How can a binder grip a surface where aromatic rings, which shun water, lie beside acidic groups that are costly to remove from it? That is the problem posed by this site on a bacterial toxin, and the binder here is a nanobody. All structures and binding effects below are computed, and none has been measured.

Target sequence: MYEWDEDKEARNRAKHRIGFSSVWQFEWDTAVYERDDRYDYGEERFRAFGYIGERPFCLVYTPRGENLRIISLRPMHEKEARRYGISKR

Starting nanobody: QVQLVESGGGLVQAGGSLRLSCAASGITGPPAVMAWYRQDPGKQRALVARIDLGGYTKYDDSVKGRFTISRDNAKNTVHLQMNSLKPEDTAVYYCNALDPVTIERYWGQGTQVTVSS

This is the structural model for those sequences.
Amino acid sequence: MYEWDEDKEARNRAKHRIGFSSVWQFEWDTAVYERDDRYDYGEERFRAFGYIGERPFCLVYTPRGENLRIISLRPMHEKEARRYGISKR
Amino acid sequence: QVQLVESGGGLVQAGGSLRLSCAASGITGPPAVMAWYRQDPGKQRALVARIDLGGYTKYDDSVKGRFTISRDNAKNTVHLQMNSLKPEDTAVYYCNALDPVTIERYWGQGTQVTVSS
């Protein structure tokens, strides 16, 4: 199951022009994963780089019991796409 | 330590049904993907069906309409309901899970399905 904070969803939509509900179409099976250690968040955070439809996205999440908590969702930057070998399709 | 334990395999006559189950233990948080693969002698394992955490499913074309994958997230268990079985479905079936926290794919030991004509 997915969960998220509504205030974070609103900020994500304002910044990236996409709502968290798009995560229901995120393709986990072909995604590239890494631990997100860019900061000390006070919890473990993870990044998945994968497709929603034909577009590559970066999904940040953390586990919460039986749920994955969605932290942010955005289109991948061009240099990320080159770095992780995920082409637009 | 993560363990995947399959059950429900066996011998069944063509046209019959089996229900495979796989329970995951030692996983931190819910698996992002749970799947069933099959292996024929001398070949690589091939996807039969998968289901992700959001409930999105994918099936190999040869089983579409006959097999149904489902998951119970409270028990970290995945099921494969196999209906209208054919001799061509005979294979070893493996459970697979992707743990989005450890970023690892885990495999079960496999369960034999044998369909007699």

Residues are numbered sequentially along each chain, without an antibody scheme. Mutations are always in the nanobody, whose binding loops are CDR1, CDR2 and CDR3. Each variant is built on and compared with the baseline, the best design so far.

## Variant 1

Problem: What does Pro30Arg do in CDR1?

Solution: Predicted binding is about the same, and the baseline stays. Pro30 rests against target Glu66, Asn67 and Leu68. The arginine variant cannot be placed reliably, so its contacts are unknown.

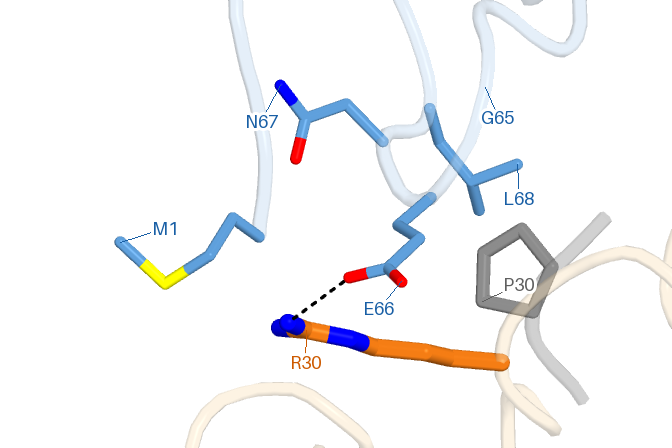
Pro30Arg near target Glu66, Asn67 and Leu68, with the old side chain gray, the new one orange and target residues blue. Each close-up shows one of several predicted models, with close polar atoms joined by dashes; the text follows the consensus of the predictions, so the two can differ.

## Variant 2

Problem: How does Leu53Arg fare in CDR2?

Solution: It is predicted to bind worse. Leu53 makes a hydrophobic contact with target Leu68. A charged side chain probably suits that partner poorly, although no dependable pose confirms this.

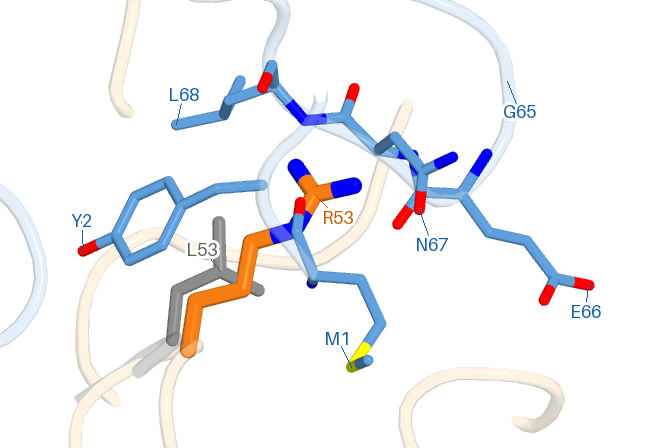
Leu53Arg laid onto the baseline pose, near target Met1, Tyr2 and Leu68.

## Variant 3

Problem: What about Leu53Thr at the same position?

Solution: The mutation is predicted to destabilize the complex. Its geometry is uncertain, but threonine is shorter and more polar than leucine and may fail to cover target Leu68.

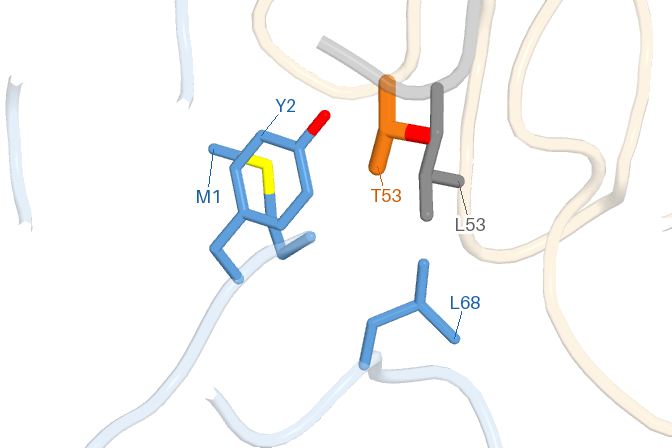
Leu53Thr beside target Met1, Tyr2 and Leu68.

## Variant 4

Problem: What follows when Gly54Tyr adds a ring to CDR2?

Solution: Predicted binding worsens. Gly54 only grazes target Tyr2 and Trp24. The variant has no clear placement, so crowding or a changed loop shape are only possible explanations.

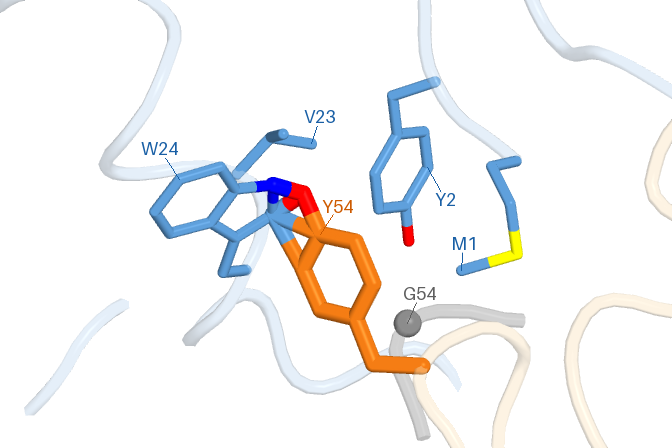
Gly54Tyr near target Tyr2, Val23 and Trp24.

## Variant 5

Problem: How does the smaller substitution Gly54Thr compare with the baseline?

Solution: It too is predicted to bind worse. Its contacts near target Tyr2 and Trp24 are unresolved. Threonine branches close to the backbone and may favor an unsuitable loop shape.

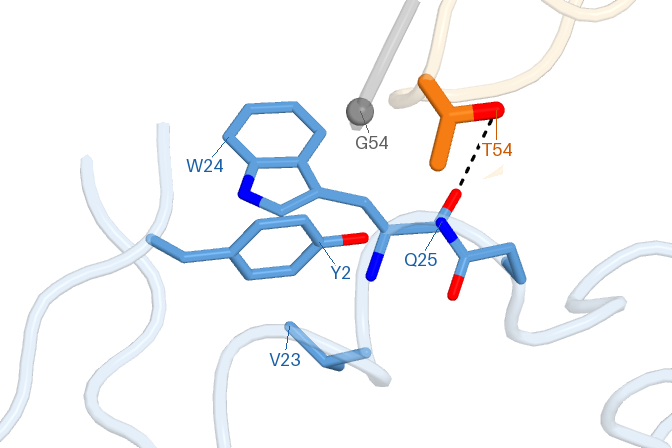
Gly54Thr near target Tyr2, Trp24 and Gln25.

## Variant 6

Problem: What is the effect of Pro30Lys?

Solution: Predicted stability hardly changes, so proline stays. Lysine forms a salt bridge with target Glu66 but gives up proline's packing against Asn67 and Leu68. The gain and loss may cancel.

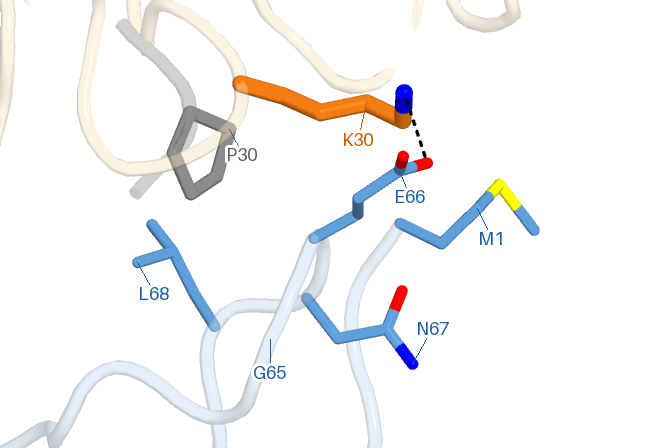
Pro30Lys beside target Glu66, Asn67 and Leu68.

## Variant 7

Problem: What does Val33Glu/Arg50Thr/Ile103Val do across the three loops?

Solution: The combination is predicted to destabilize the complex. In the baseline, Val33 touches target Trp28 and Asp29, Arg50 pairs with that aspartate, and Ile103 meets target Tyr33 and Glu34. Adding an acid while removing a base near Asp29 could be unfavorable, but the new pose is uncertain and no mutation is isolated.

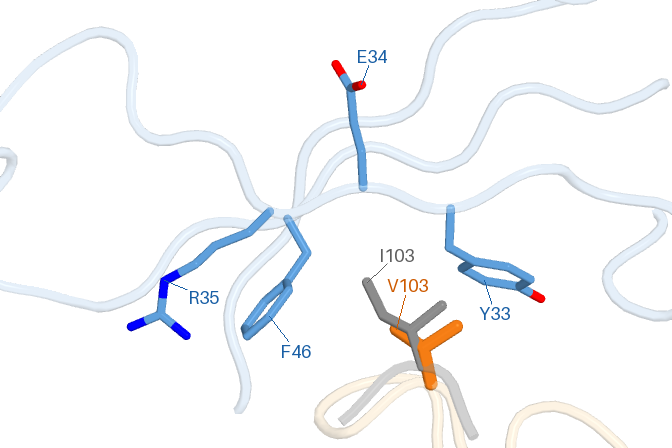
Ile103Val near target Tyr33, Glu34, Arg35 and Phe46.

## Variant 8

Problem: How does Arg105Met in CDR3 affect the complex?

Solution: Worse binding is predicted. Arg105 forms a salt bridge with target Asp29 and hydrogen-bonds to its backbone. Methionine's side chain can do neither, a likely cause, though the variant's position is unresolved.

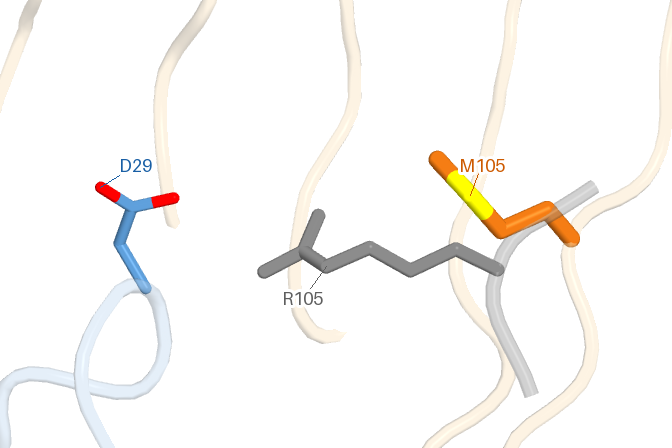
Arg105Met beside target Asp29.

## Variant 9

Problem: What comes of Pro30Thr/Gly54Pro/Leu98Ala?

Solution: This variant is predicted to bind worse. It alters the residue against target Glu66 through Leu68, stiffens CDR2 near target Trp24, and shortens the CDR3 leucine resting on target Tyr33. With simultaneous changes and no trustworthy pose, the cause stays open.

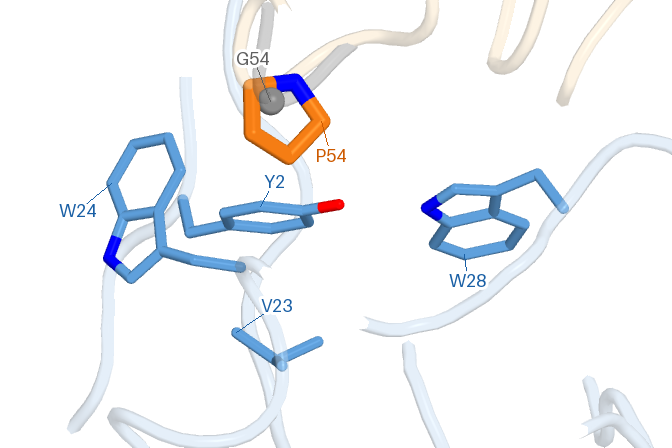
Gly54Pro laid onto the baseline pose, near target Tyr2, Trp24 and Trp28.

## Variant 10

Problem: What happens with Pro31His in CDR1?

Solution: It is predicted to stabilize the complex and joins the baseline. Pro31 has no lasting target contact, whereas histidine hydrogen-bonds to the backbone of target Gly65 and Asn67 and lies against Leu68. Its polar ring plausibly anchors this target loop.

The nanobody also shifts. Its Arg50 bonds to the backbone of target Phe26 and its Asp52 to target Tyr2, while its Pro30 and Ala32 lose some packing.

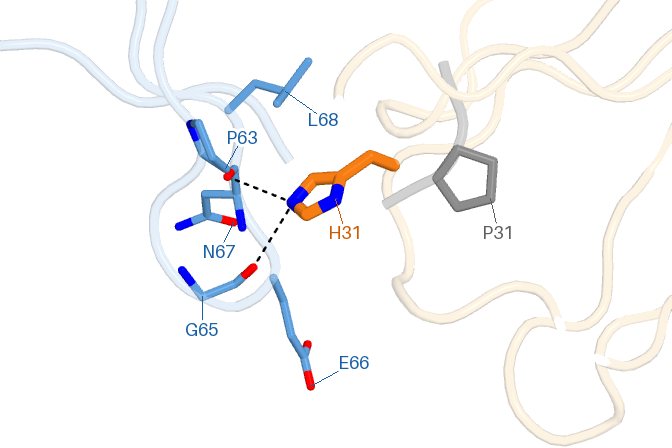
Pro31His beside target Gly65, Asn67 and Leu68.

## Variant 11

Problem: What does lengthening a CDR2 acid through Asp52Glu do?

Solution: The variant is predicted to bind worse. Residue 52 leaves target Tyr2 to lie against Glu27 and Trp28, bonding to the latter's backbone. Salt bridges appear elsewhere, but binder His31 loses its hydrogen bonds to the target backbone, which may outweigh them.

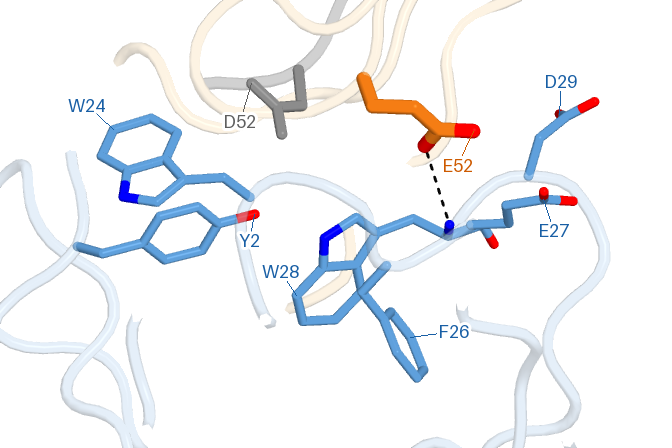
Asp52Glu among target Tyr2, Glu27 and Trp28.

## Variant 12

Problem: How does Pro100Leu fare in CDR3?

Solution: Better binding is predicted, and the mutation is carried forward. Leucine keeps proline's contacts with target Trp28 and Tyr61, including the hydrogen bond from its own backbone to Tyr61, and also reaches target Tyr33. Filling this aromatic patch probably repays the packing lost by binder Leu98 and Ile103.

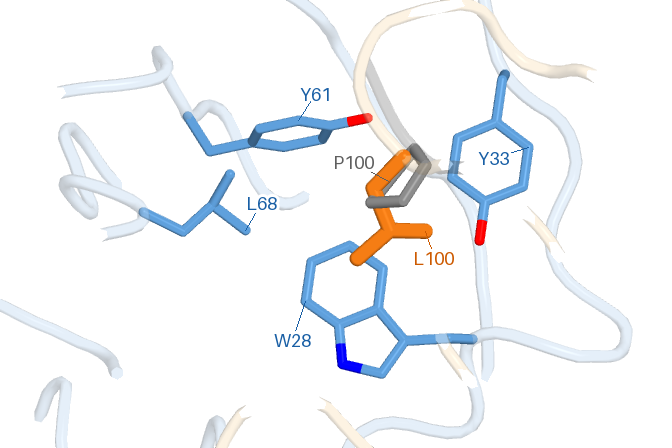
Pro100Leu among target Trp28, Tyr33 and Tyr61.

## Variant 13

Problem: With Leu100 in the nanobody, what does Asp52Glu do?

Solution: It is predicted to destabilize the complex greatly. Glutamate again trades target Tyr2 for Glu27 and Trp28. Despite new contacts elsewhere, binder Arg50 loses its bond to target Phe26, and binder Leu100 its packing on target Tyr61. The longer acid seems to disturb the fit beyond its own loop.

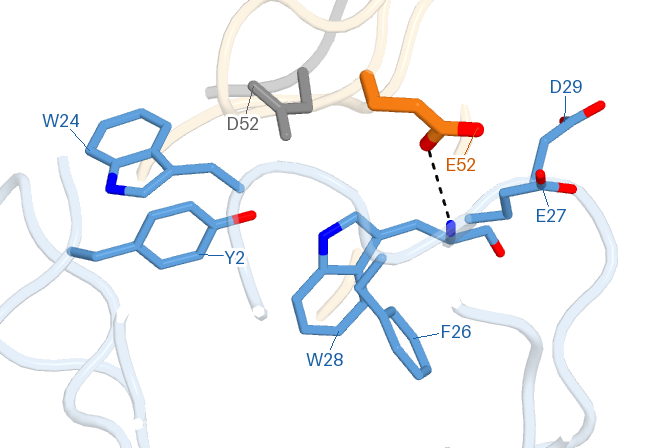
Asp52Glu near target Tyr2, Phe26, Glu27 and Trp28.

## Variant 14

Problem: What results from Asp52Thr/Leu100Glu/Val101Trp?

Solution: Predicted binding is far worse. The mutations replace the aspartate bonded to target Tyr2, put a charge where leucine meets aromatic rings, and enlarge the residue against target Phe46 and Pro63. Any of these could hurt, and no reliable structure separates them.

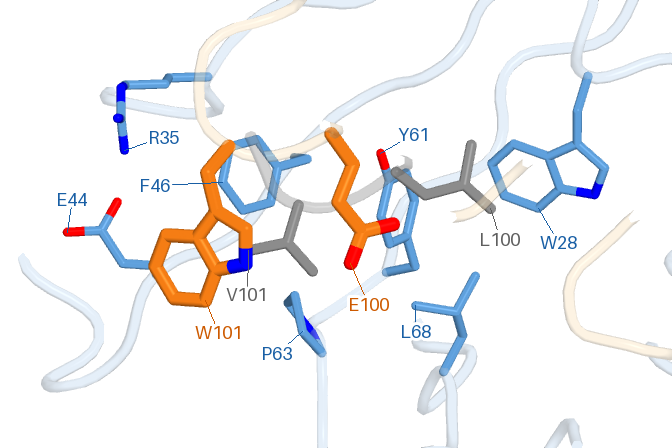
Leu100Glu/Val101Trp near target Trp28, Phe46, Tyr61 and Pro63.

## Variant 15

Problem: How does the complex respond to Leu53Gln/Gly54Tyr/Leu98Phe?

Solution: A large destabilization is predicted. In the baseline, Leu53 contacts target Met1, Tyr2 and Leu68, and Leu98 contacts target Tyr33. The new arrangement is unclear. Earlier losses at binder positions 53 and 54 make both suspects, without clearing Leu98Phe.

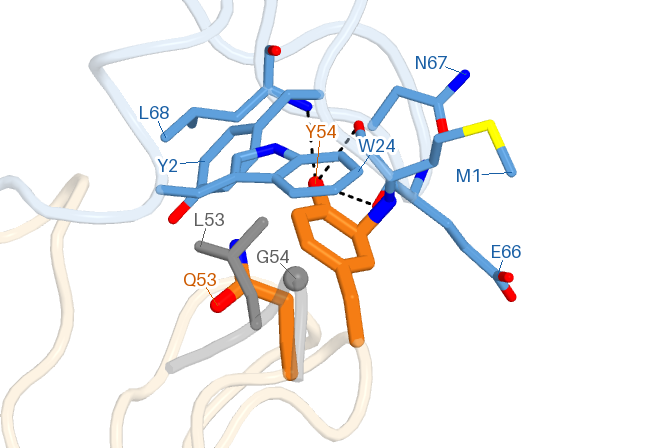
Leu53Gln/Gly54Tyr near target Met1, Tyr2, Trp24 and Leu68.

## Variant 16

Problem: What is the effect of Pro30Glu/Gly54Pro/Val101Ala?

Solution: The variant is predicted to bind about as well as the baseline, which stays. Glu30 sits near the like charge of target Glu66, and Ala101 keeps target Pro63 but loses Phe46. Meanwhile Pro54 settles against target Met1, Tyr2 and Trp24, and binder Ile103 picks up Phe46, perhaps compensating. Glycine is therefore not the only workable residue at position 54.

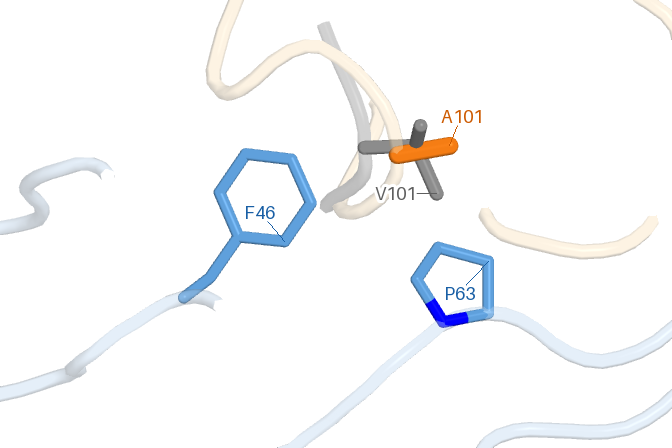
Val101Ala beside target Phe46 and Pro63.

## Variant 17

Problem: What follows from Asp52Ile/Leu100Ile/Ile103Phe?

Solution: Together they are predicted to stabilize the complex, and all enter the baseline. Ile52 gives up the hydrogen bond to target Tyr2 and rests on Trp28. Ile100 keeps leucine's contacts and adds target Leu68. Phe103 extends from target Tyr33 across Glu34, Arg35 and Phe46.

Elsewhere, binder Tyr56 gains contacts with target Met1 and Tyr2, while binder Arg50 loses its salt bridge to target Asp29. Broader nonpolar packing is a plausible explanation, but no single mutation can take the credit.

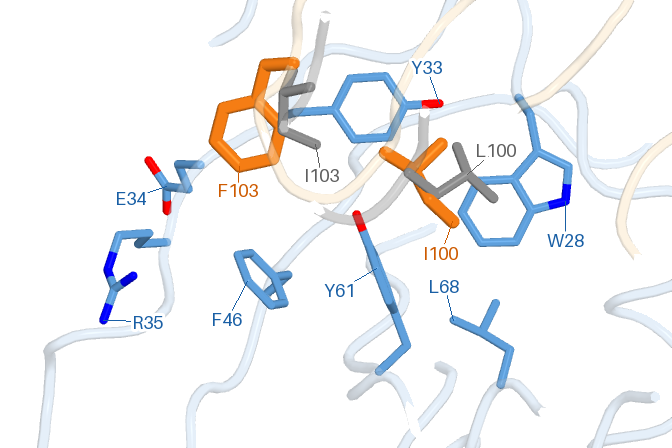
Leu100Ile/Ile103Phe among target Trp28, Tyr33, Phe46, Tyr61 and Leu68.

## Variant 18

Problem: What does Ile52Glu do on this baseline?

Solution: It is predicted to bind worse. Glutamate hydrogen-bonds to the backbone of target Trp28 and Asp29, but the nanobody shifts. Its Leu53 leaves target Tyr2 and Leu68, and its Arg50 releases target Phe26. Again, glutamate's local bonds appear to cost contacts elsewhere.

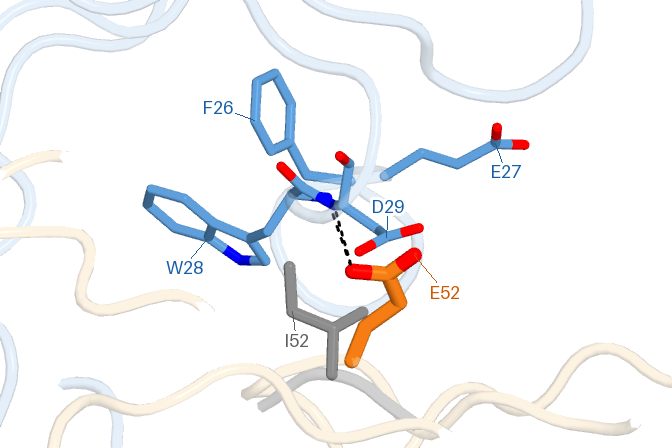
Ile52Glu near target Phe26 through Asp29, with the old binder laid onto the new pose.

## Variant 19

Problem: How does Arg50Pro fare in CDR2?

Solution: The mutation is predicted to destabilize the complex. Proline cannot supply arginine's hydrogen bond to the backbone of target Phe26 and only brushes Asp29. Binder Tyr56 also loses target Met1 and Tyr2, suggesting a wider disturbance of CDR2.

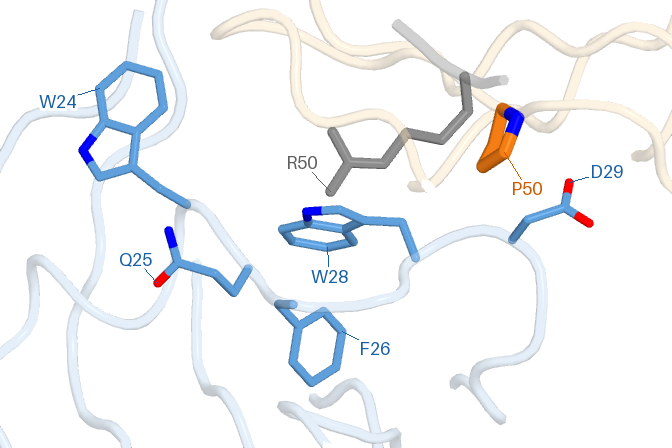
Arg50Pro near target Phe26, Trp28 and Asp29.

## What this target wants

The best design is variant 17, which carries Pro31His/Asp52Ile/Pro100Ile/Ile103Phe relative to the start. It is predicted to bind far better than the starting nanobody, with moderate confidence in the modelled interface.

Final nanobody: QVQLVESGGGLVQAGGSLRLSCAASGITGPHAVMAWYRQDPGKQRALVARIILGGYTKYDDSVKGRFTISRDNAKNTVHLQMNSLKPEDTAVYYCNALDIVTFERYWGQGTQVTVSS

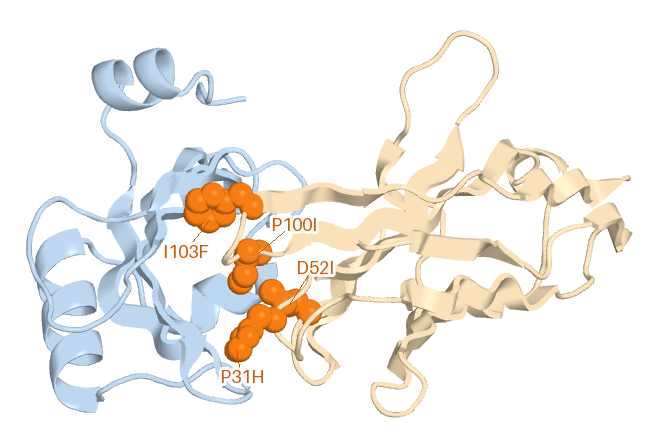
The final complex, with the target pale blue, the binder pale orange and side chains that differ from the start as orange spheres.

The predictions favor nonpolar side chains over the target's aromatic surface. Binder position 100 suits leucine or isoleucine against target Trp28, Tyr33 and Tyr61, and binder Leu53 covers target Met1, Tyr2 and Leu68. The nanobody's Ile52 and Phe103 extend the packing, though they are supported only as part of a combination, and its Leu98 and Val101 round out the CDR3 contact.

They also favor polar side chains that reach the target's backbone: binder His31 to Gly65 and Asn67, binder Arg50 to Phe26, and binder Arg105 to Asp29. Binder position 30 is tolerant, and a salt bridge there brings no predicted gain.

The changes they disfavor in the nanobody are glutamate at 52, polar or charged replacements at 53, tyrosine or threonine at 54, and the tested replacements of Arg50 and Arg105. A new hydrogen bond or salt bridge has to be weighed against the contacts it displaces.